User: My target is a ComF family protein: MGTAAYARCYDPSGARYGIPTFPWKFAPDGYATRRQLRARGLRPGGQEVAAQLMRTSRRRRAGVSVAFLYRVDQAKPVRPMTSRKWGALALAMLARRTCPACGVVYDYCIPVSLGMCVLCADADRPRTF

My starting antibody Fv is: VH: QVQLQESGPGLVKPSETLSLTCTVSGFDISYHAIHWVRQAPGKGLEWLGVIDFDGDADYNTPFTSRLTISVDTSKNQFSLKLSSVTAADTAVYYCARNDGSPFEHWGQGTLVTVSS VL: EIVLTQSPDFQSVTPKEKVTITCRASQSVEDFLHWYQQKPDQSPKLLIKHASTLQSGIPSRFSGSGSGTDFTLTINSLEAEDAATYYCQQTYDGPMTFGQGTKLEIK

Modelled complex:
Amino acid sequence: MGTAAYARCYDPSGARYGIPTFPWKFAPDGYATRRQLRARGLRPGGQEVAAQLMRTSRRRRAGVSVAFLYRVDQAKPVRPMTSRKWGALALAMLARRTCPACGVVYDYCIPVSLGMCVLCADADRPRTF
Amino acid sequence: QVQLQESGPGLVKPSETLSLTCTVSGFDISYHAIHWVRQAPGKGLEWLGVIDFDGDADYNTPFTSRLTISVDTSKNQFSLKLSSVTAADTAVYYCARNDGSPFEHWGQGTLVTVSS
Amino acid sequence: EIVLTQSPDFQSVTPKEKVTITCRASQSVEDFLHWYQQKPDQSPKLLIKHASTLQSGIPSRFSGSGSGTDFTLTINSLEAEDAATYYCQQTYDGPMTFGQGTKLEIK
């Protein structure tokens, strides 16, 4: 569909959303989603979420779709995992995908710097672009 | 070195479909989106649309019924098709890559003339 | 759609003089305004991003200022190689739009 609210999803300093935020398709060089890293045989490698992509979405309860971005230069090769590591990862990922403020489970991890989903953080701040 | 290069036929007949490709190199296309922009002779720049590696495209409103942008990741190629062309579609066509917000890298452009 | 109106459309300028070009947006675009240079038969080249940030590799004689609706591109001490057409672009909201252009010639 159209180019959606580009400026509303552009917050490179993180002043509005608490984390650097870019419109879908407009991430700067050096950032990649987990899927983009996986396509190259890479993983985030223990780094925290560095930024996020955002666009409006009518299908989401929160009205946006978000994908977390990681630094490519800190990414590490994918390693084989044991069955125990698979179980631990699944539990950690569920916890990280659950907003502690609203209880919504997202298909992405809640930013550590925010402590809650982007929509909850935005609702608690004065209106800005 | 980031490089983008447009190619396609220089002449297209009215009512037919204009078809172009943008071949890219010097960067990993899975991390970037490609924009299409055109410029009629002696006129300004007009943004046509954008597509990402996953094939998700957004189009400028006047073009939503005639324009298709696509990607072939196996060939590092992005494609543009504009149907039902008229003389008003005569222009130099560019592909461009953004870095964050503005377009930092541009192809050299290819002129397409719509004429009978 | 956000309309960008540049002034002037055309300007003939003596080398080494200061040149200013303006871009006015039909509504606020905050600092989501960028400047490009286009020489004859060449593709556009990014000069200034986000109103005032000079792109890497661009001479320091180029500068940008403004926010909201009124923006200025300044060339301090014009060089012969600066003869070109200059475009502003907004990326505040879709569709992305460009100004109509300002052509600079050297006297």

Where do they meet?

Expert: Numbering each chain sequentially, the heavy chain covers the target loop from Lys25 to Asp29 and the helix bearing Arg35, Gln36 and Arg40. The light chain meets target Tyr6, Ala7 and Tyr10. All structures and binding effects here are computed rather than measured, and may be mistaken.

User: Would heavy-chain D58R with light-chain F32H count as affinity-maturing?

Expert: No, predicted affinity erodes. Heavy-chain Asp58 forms a salt bridge with target Lys25, and light-chain Phe32 rests against target Tyr6, Ala7 and Tyr10. The design has no reliable pose, but arginine could repel the lysine, and histidine offers a less hydrophobic ring.

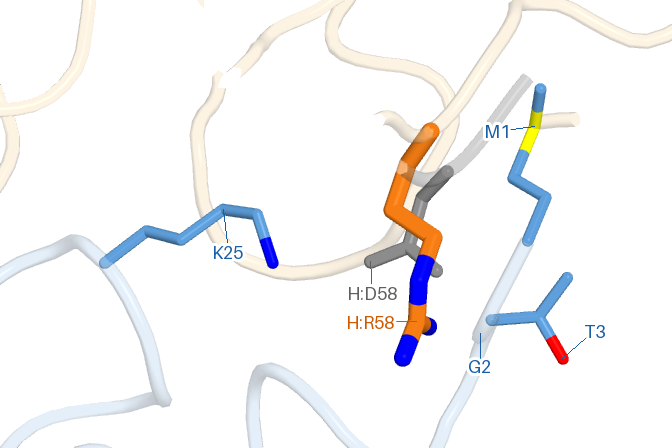
Heavy-chain D58R near target Gly2 and Lys25, with the old side chain gray, the new one orange and target residues blue. Throughout, dashed lines are the polar contacts of just the one model drawn; the description keeps to bonds found in a majority of the models.

User: Would heavy-chain G100F with light-chain H50F bind better or worse than the parent sequence?

Expert: Worse, by prediction. Heavy-chain Gly100 grazes target Phe26, Ala27 and Pro28, while light-chain His50 hydrogen-bonds to target Tyr10. One phenylalanine might crowd CDR-H3 and the other cannot keep that bond, though the new contacts are uncertain.

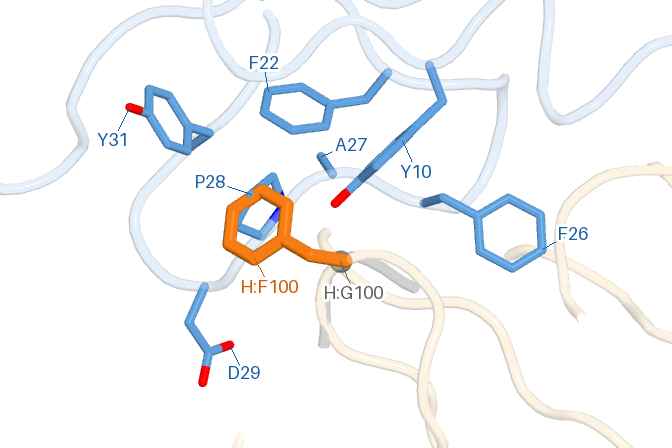
Heavy-chain G100F, overlaid on the parent pose, near target Phe26, Ala27 and Pro28.

User: Verdict on heavy-chain D52Y and A57H?

Expert: Detrimental to predicted binding. In CDR-H2, Asp52 lies against target Lys25, and Ala57 makes no consistent contact. No dependable structure emerges, so I can only infer that a bulky ring suits the lysine less than a small acid does.

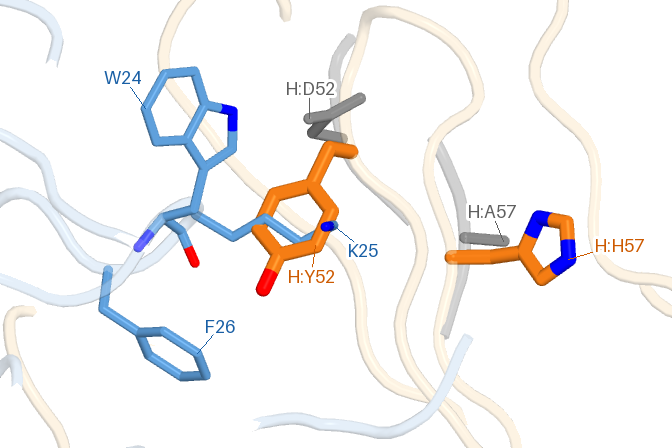
Heavy-chain D52Y and A57H, overlaid on the parent pose, near target Trp24, Lys25 and Phe26.

User: Is it true that heavy-chain D58I and G100A would leave binding unaffected?

Expert: No, binding is expected to drop. Isoleucine cannot keep the salt bridge to target Lys25, and alanine may restrict CDR-H3. The pose is unresolved, but both designs lacking heavy-chain Asp58 fare worse, which suggests its charge matters.

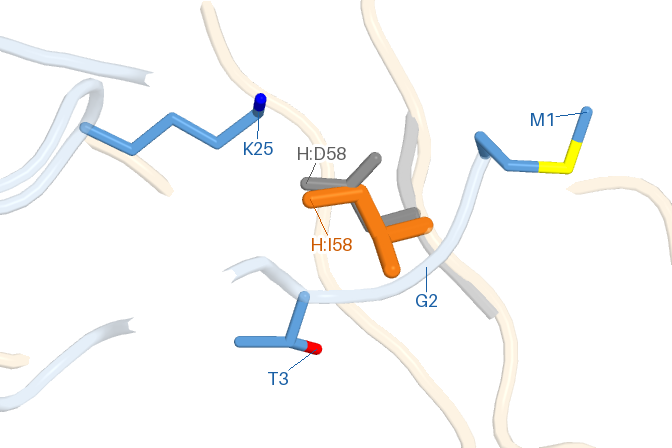
Heavy-chain D58I, overlaid on the parent pose, near target Gly2 and Lys25.

User: We are deciding which designs to keep, so should heavy-chain S101L bind worse than the parent sequence?

Expert: No, it is predicted to bind far better. The CDR-H3 serine only brushes target Tyr10 and Phe26, whereas leucine nestles against both and Pro23. Covering this hydrophobic patch apparently outweighs losing two polar links, from heavy-chain Arg97 to target Asp29 and from heavy-chain Asn98 to target Lys25. This design becomes the parent sequence.

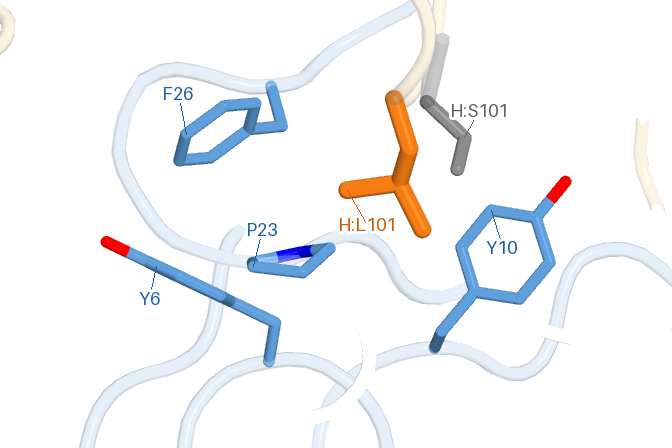
Heavy-chain S101L with target Tyr6, Tyr10, Pro23 and Phe26.

User: Would heavy-chain S30V and H32R mature affinity?

Expert: Yes, predicted affinity rises, and both CDR-H1 swaps carry forward. Valine gives up serine's hydrogen bond to target Arg40 but keeps the backbone bond to Gln36 and lies along Gln36, Ala39 and Arg40. Arginine replaces histidine's hydrogen bond to target Asp29 with a salt bridge. Either swap could supply the gain.

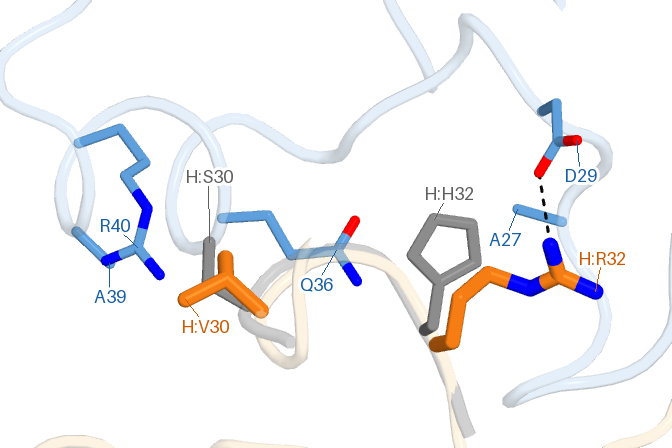
Heavy-chain S30V and H32R with target Asp29, Gln36, Ala39 and Arg40.

User: Would heavy-chain R32H with D99N bind better or worse than that parent sequence?

Expert: Better, as modelled, so it becomes the parent sequence. Restoring histidine sacrifices its position's salt bridge to target Asp29. However, heavy-chain Asp99 has no stable contact in the previous parent, while Asn99 touches target Asp29 and hydrogen-bonds to its backbone. Heavy-chain Asn98 also regains its bond to target Lys25. A neutral amide probably approaches the target's acid more easily than another acid can.

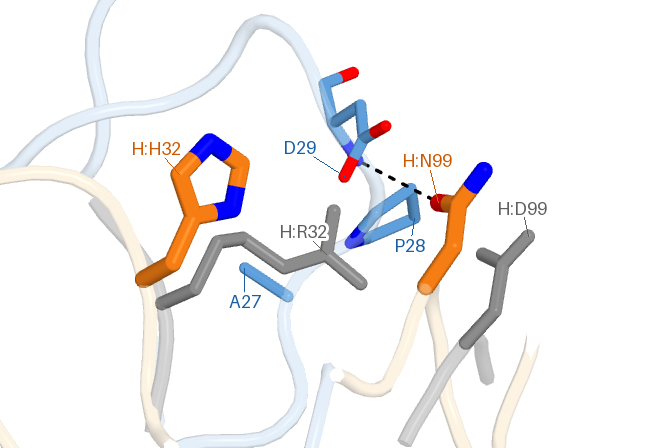
Heavy-chain R32H and D99N with target Ala27, Pro28 and Asp29.

User: Verdict on heavy-chain D54E with light-chain G94Y?

Expert: Neutral for predicted binding, so the parent sequence stays. Glutamate preserves aspartate's salt bridge to target Arg35. Tyrosine leans on target Tyr6, which glycine hardly reaches, but the added contact brings no evident net benefit.

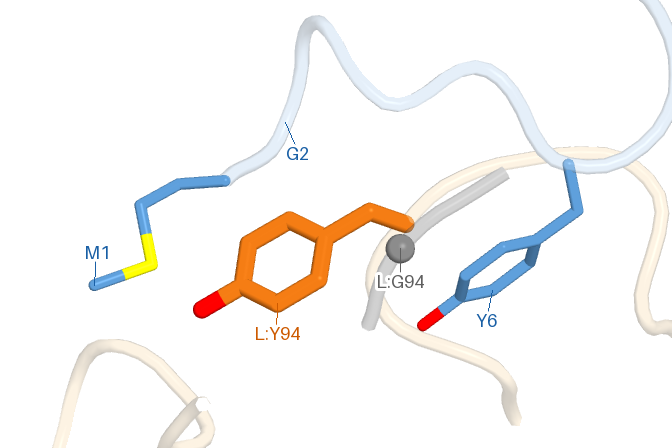
Light-chain G94Y with target Met1, Gly2 and Tyr6.

User: Is it true that heavy-chain V30D and D54W would leave binding unaffected?

Expert: No, computed binding drops. Aspartate gains a salt bridge to target Arg40 but loses valine's packing against Gln36 and Ala39. Tryptophan contacts target Arg35 and Gln36 but removes the salt bridge to Arg35, and heavy-chain Phe53 loses its packing against target Gln36. The new contacts seem not to repay the old.

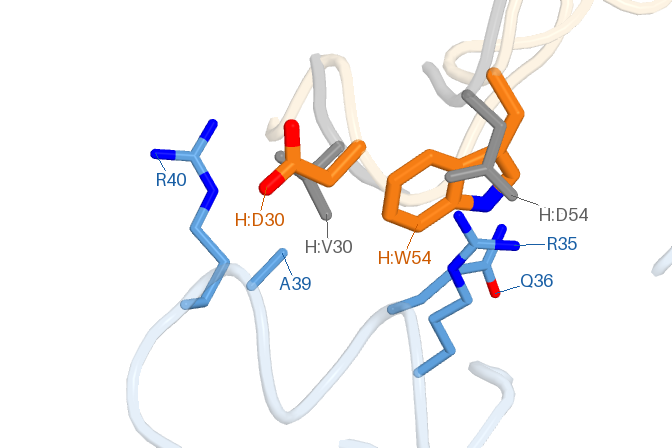
Heavy-chain V30D and D54W with target Arg35, Gln36, Ala39 and Arg40.

User: Should heavy-chain N98R with light-chain Y92I bind worse than the parent sequence?

Expert: Yes, far worse by prediction. Arginine keeps asparagine's contacts with target Lys25 and Phe26, but neighbouring heavy-chain Asn99 lets go of target Asp29, perhaps because the longer side chain shifts the loop. Isoleucine retains tyrosine's hold on target Ala7 but loses the Ala4 contact and the backbone bond with Tyr6. Either chain could bear the cost.

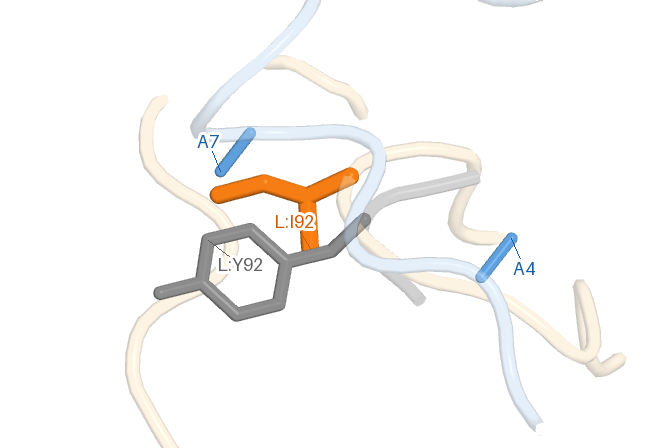
Light-chain Y92I with target Ala4 and Ala7.

User: Would heavy-chain V30D with L101I be considered affinity-maturing?

Expert: No, predicted affinity erodes sharply. Aspartate again trades helix packing for a salt bridge to target Arg40. Isoleucine keeps target Tyr10 and Phe26 and reaches Pro23, but loses Tyr6. Light-chain Tyr92 and Asp93 also lose bonds to the target backbone at Tyr6 and Ala5. Leucine's shape may matter, though the swaps are not separated.

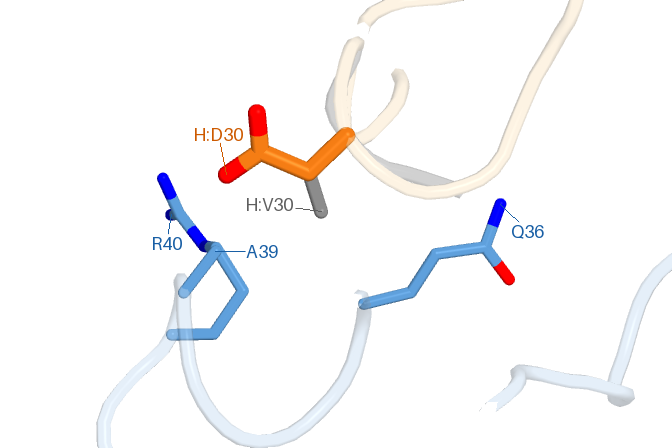
Heavy-chain V30D with target Gln36, Ala39 and Arg40.

User: Would heavy-chain F53Q with light-chain T91E bind better or worse?

Expert: Neither; predicted binding is about the same, and the parent sequence stands. Phenylalanine sits against target Arg35 and Gln36, while glutamine merely skims Gln36, so the ring looks dispensable. Glutamate, like threonine, makes only glancing contact around target Tyr6 and Ala7.

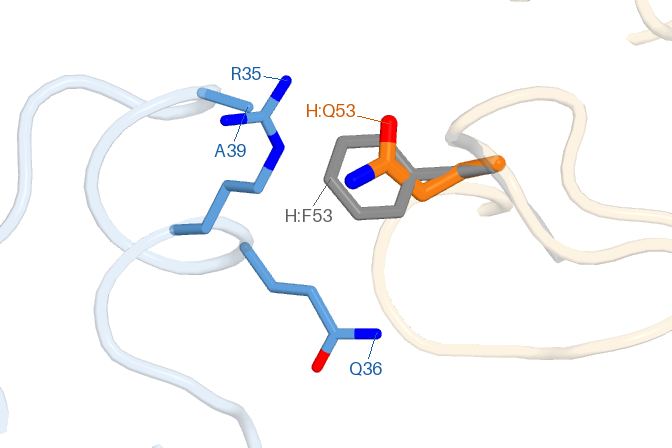
Heavy-chain F53Q with target Arg35, Gln36 and Ala39.

User: Verdict on heavy-chain N99Y with light-chain H50I?

Expert: Detrimental, as modelled. Tyrosine still touches target Asp29 but lacks asparagine's bond to its backbone, and heavy-chain Arg97 and Asn98 lose their polar links to the same target loop. Isoleucine loses both histidine's hydrogen bond and its packing with target Tyr10. Both sets of losses plausibly contribute.

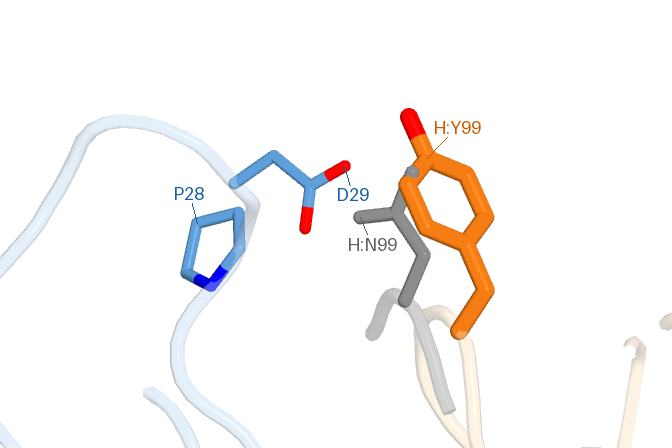
Heavy-chain N99Y with target Pro28 and Asp29.

User: Is it true that light-chain H50F and Y92F would leave binding unaffected?

Expert: Yes, predicted binding is essentially unaffected, and neither swap is kept. Light-chain Phe50 still rests against target Tyr10 without the hydrogen bond, and Phe92 retains tyrosine's contacts with target Ala4, Tyr6 and Ala7. The rings appear to matter more than their polar groups.

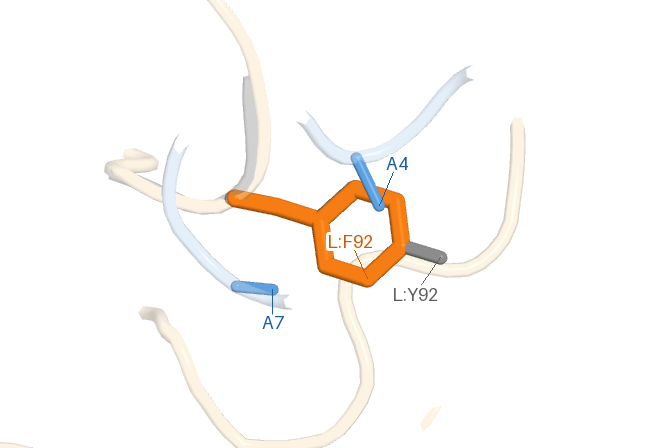
Light-chain Y92F with target Ala4 and Ala7.

User: In choosing what to keep, should we expect heavy-chain N98F with light-chain D93M to bind worse?

Expert: Yes, it is predicted to bind far worse. Phenylalanine maintains contact with target Phe26 but loses asparagine's bond to the Lys25 backbone. Light-chain Asp93 lies along target Gly2 to Ala4 and hydrogen-bonds to the backbone of Thr3 and Ala5, while methionine scarcely engages that stretch. Both sites probably suit short polar groups.

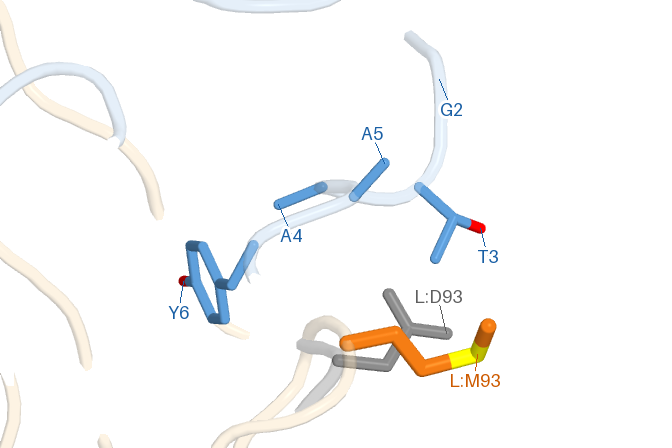
Light-chain D93M with target Gly2 through Tyr6.

User: Would heavy-chain D28G with light-chain T91H mature affinity?

Expert: No, computed affinity falls. Glycine removes aspartate's salt bridge to target Arg40, and heavy-chain Val30 loses its hold on target Gln36 and Ala39. Histidine adds packing against target Tyr6 and Phe26 that threonine lacks, apparently too little to offset a loosened CDR-H1.

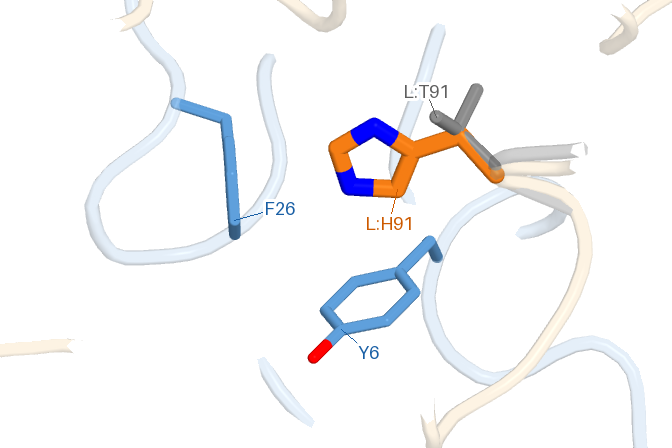
Light-chain T91H with target Tyr6 and Phe26.

User: Would heavy-chain G100M bind better or worse than the parent sequence?

Expert: About the same by prediction, so it is not adopted. Glycine only grazes the target loop, while methionine settles against target Phe22 and Pro28. The contacts do not explain why this adds nothing, but glycine seems inessential here.

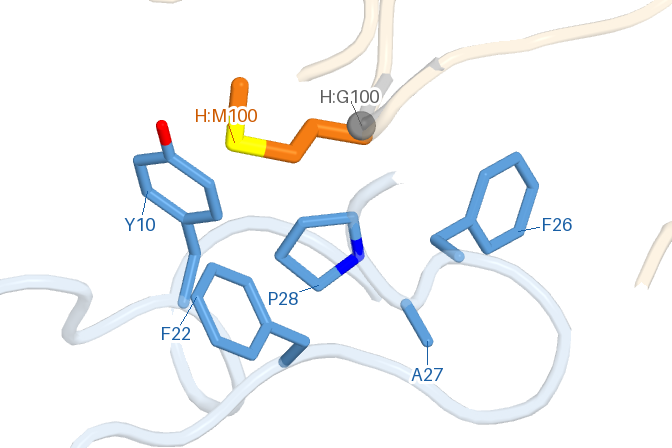
Heavy-chain G100M with target Phe22, Phe26 and Pro28.

User: Which design ranks highest overall?

Expert: The one carrying heavy-chain S30V, D99N and S101L, which has a confidently modelled interface and is predicted to bind far better than the start: VH: QVQLQESGPGLVKPSETLSLTCTVSGFDIVYHAIHWVRQAPGKGLEWLGVIDFDGDADYNTPFTSRLTISVDTSKNQFSLKLSSVTAADTAVYYCARNNGLPFEHWGQGTLVTVSS VL: EIVLTQSPDFQSVTPKEKVTITCRASQSVEDFLHWYQQKPDQSPKLLIKHASTLQSGIPSRFSGSGSGTDFTLTINSLEAEDAATYYCQQTYDGPMTFGQGTKLEIK

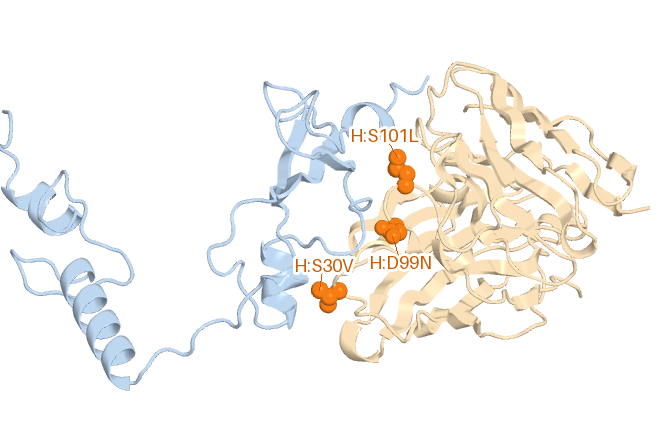
The whole final complex, with the target pale blue, the binder pale orange and side chains that differ from the start as orange spheres.

User: What does this target want from a binder?

Expert: The predictions favor leucine at heavy-chain 101 against target Tyr6, Tyr10 and Phe26, the only gain traced to a single swap. Paired swaps suggest valine at heavy-chain 30 along the helix, and short polar side chains that bond to the target backbone: heavy-chain Asn98 and Asn99, and light-chain Asp93. They also favor acids at heavy-chain 28, 54 and 58, facing target Arg40, Arg35 and Lys25 respectively, and aromatic rings at light-chain 50 and 92.

The predictions argue against removing the acids around target Lys25, putting bulky residues at heavy-chain 98 or 99, or using aspartate at heavy-chain 30. Extra packing alone, as at heavy-chain 100, need not improve predicted binding.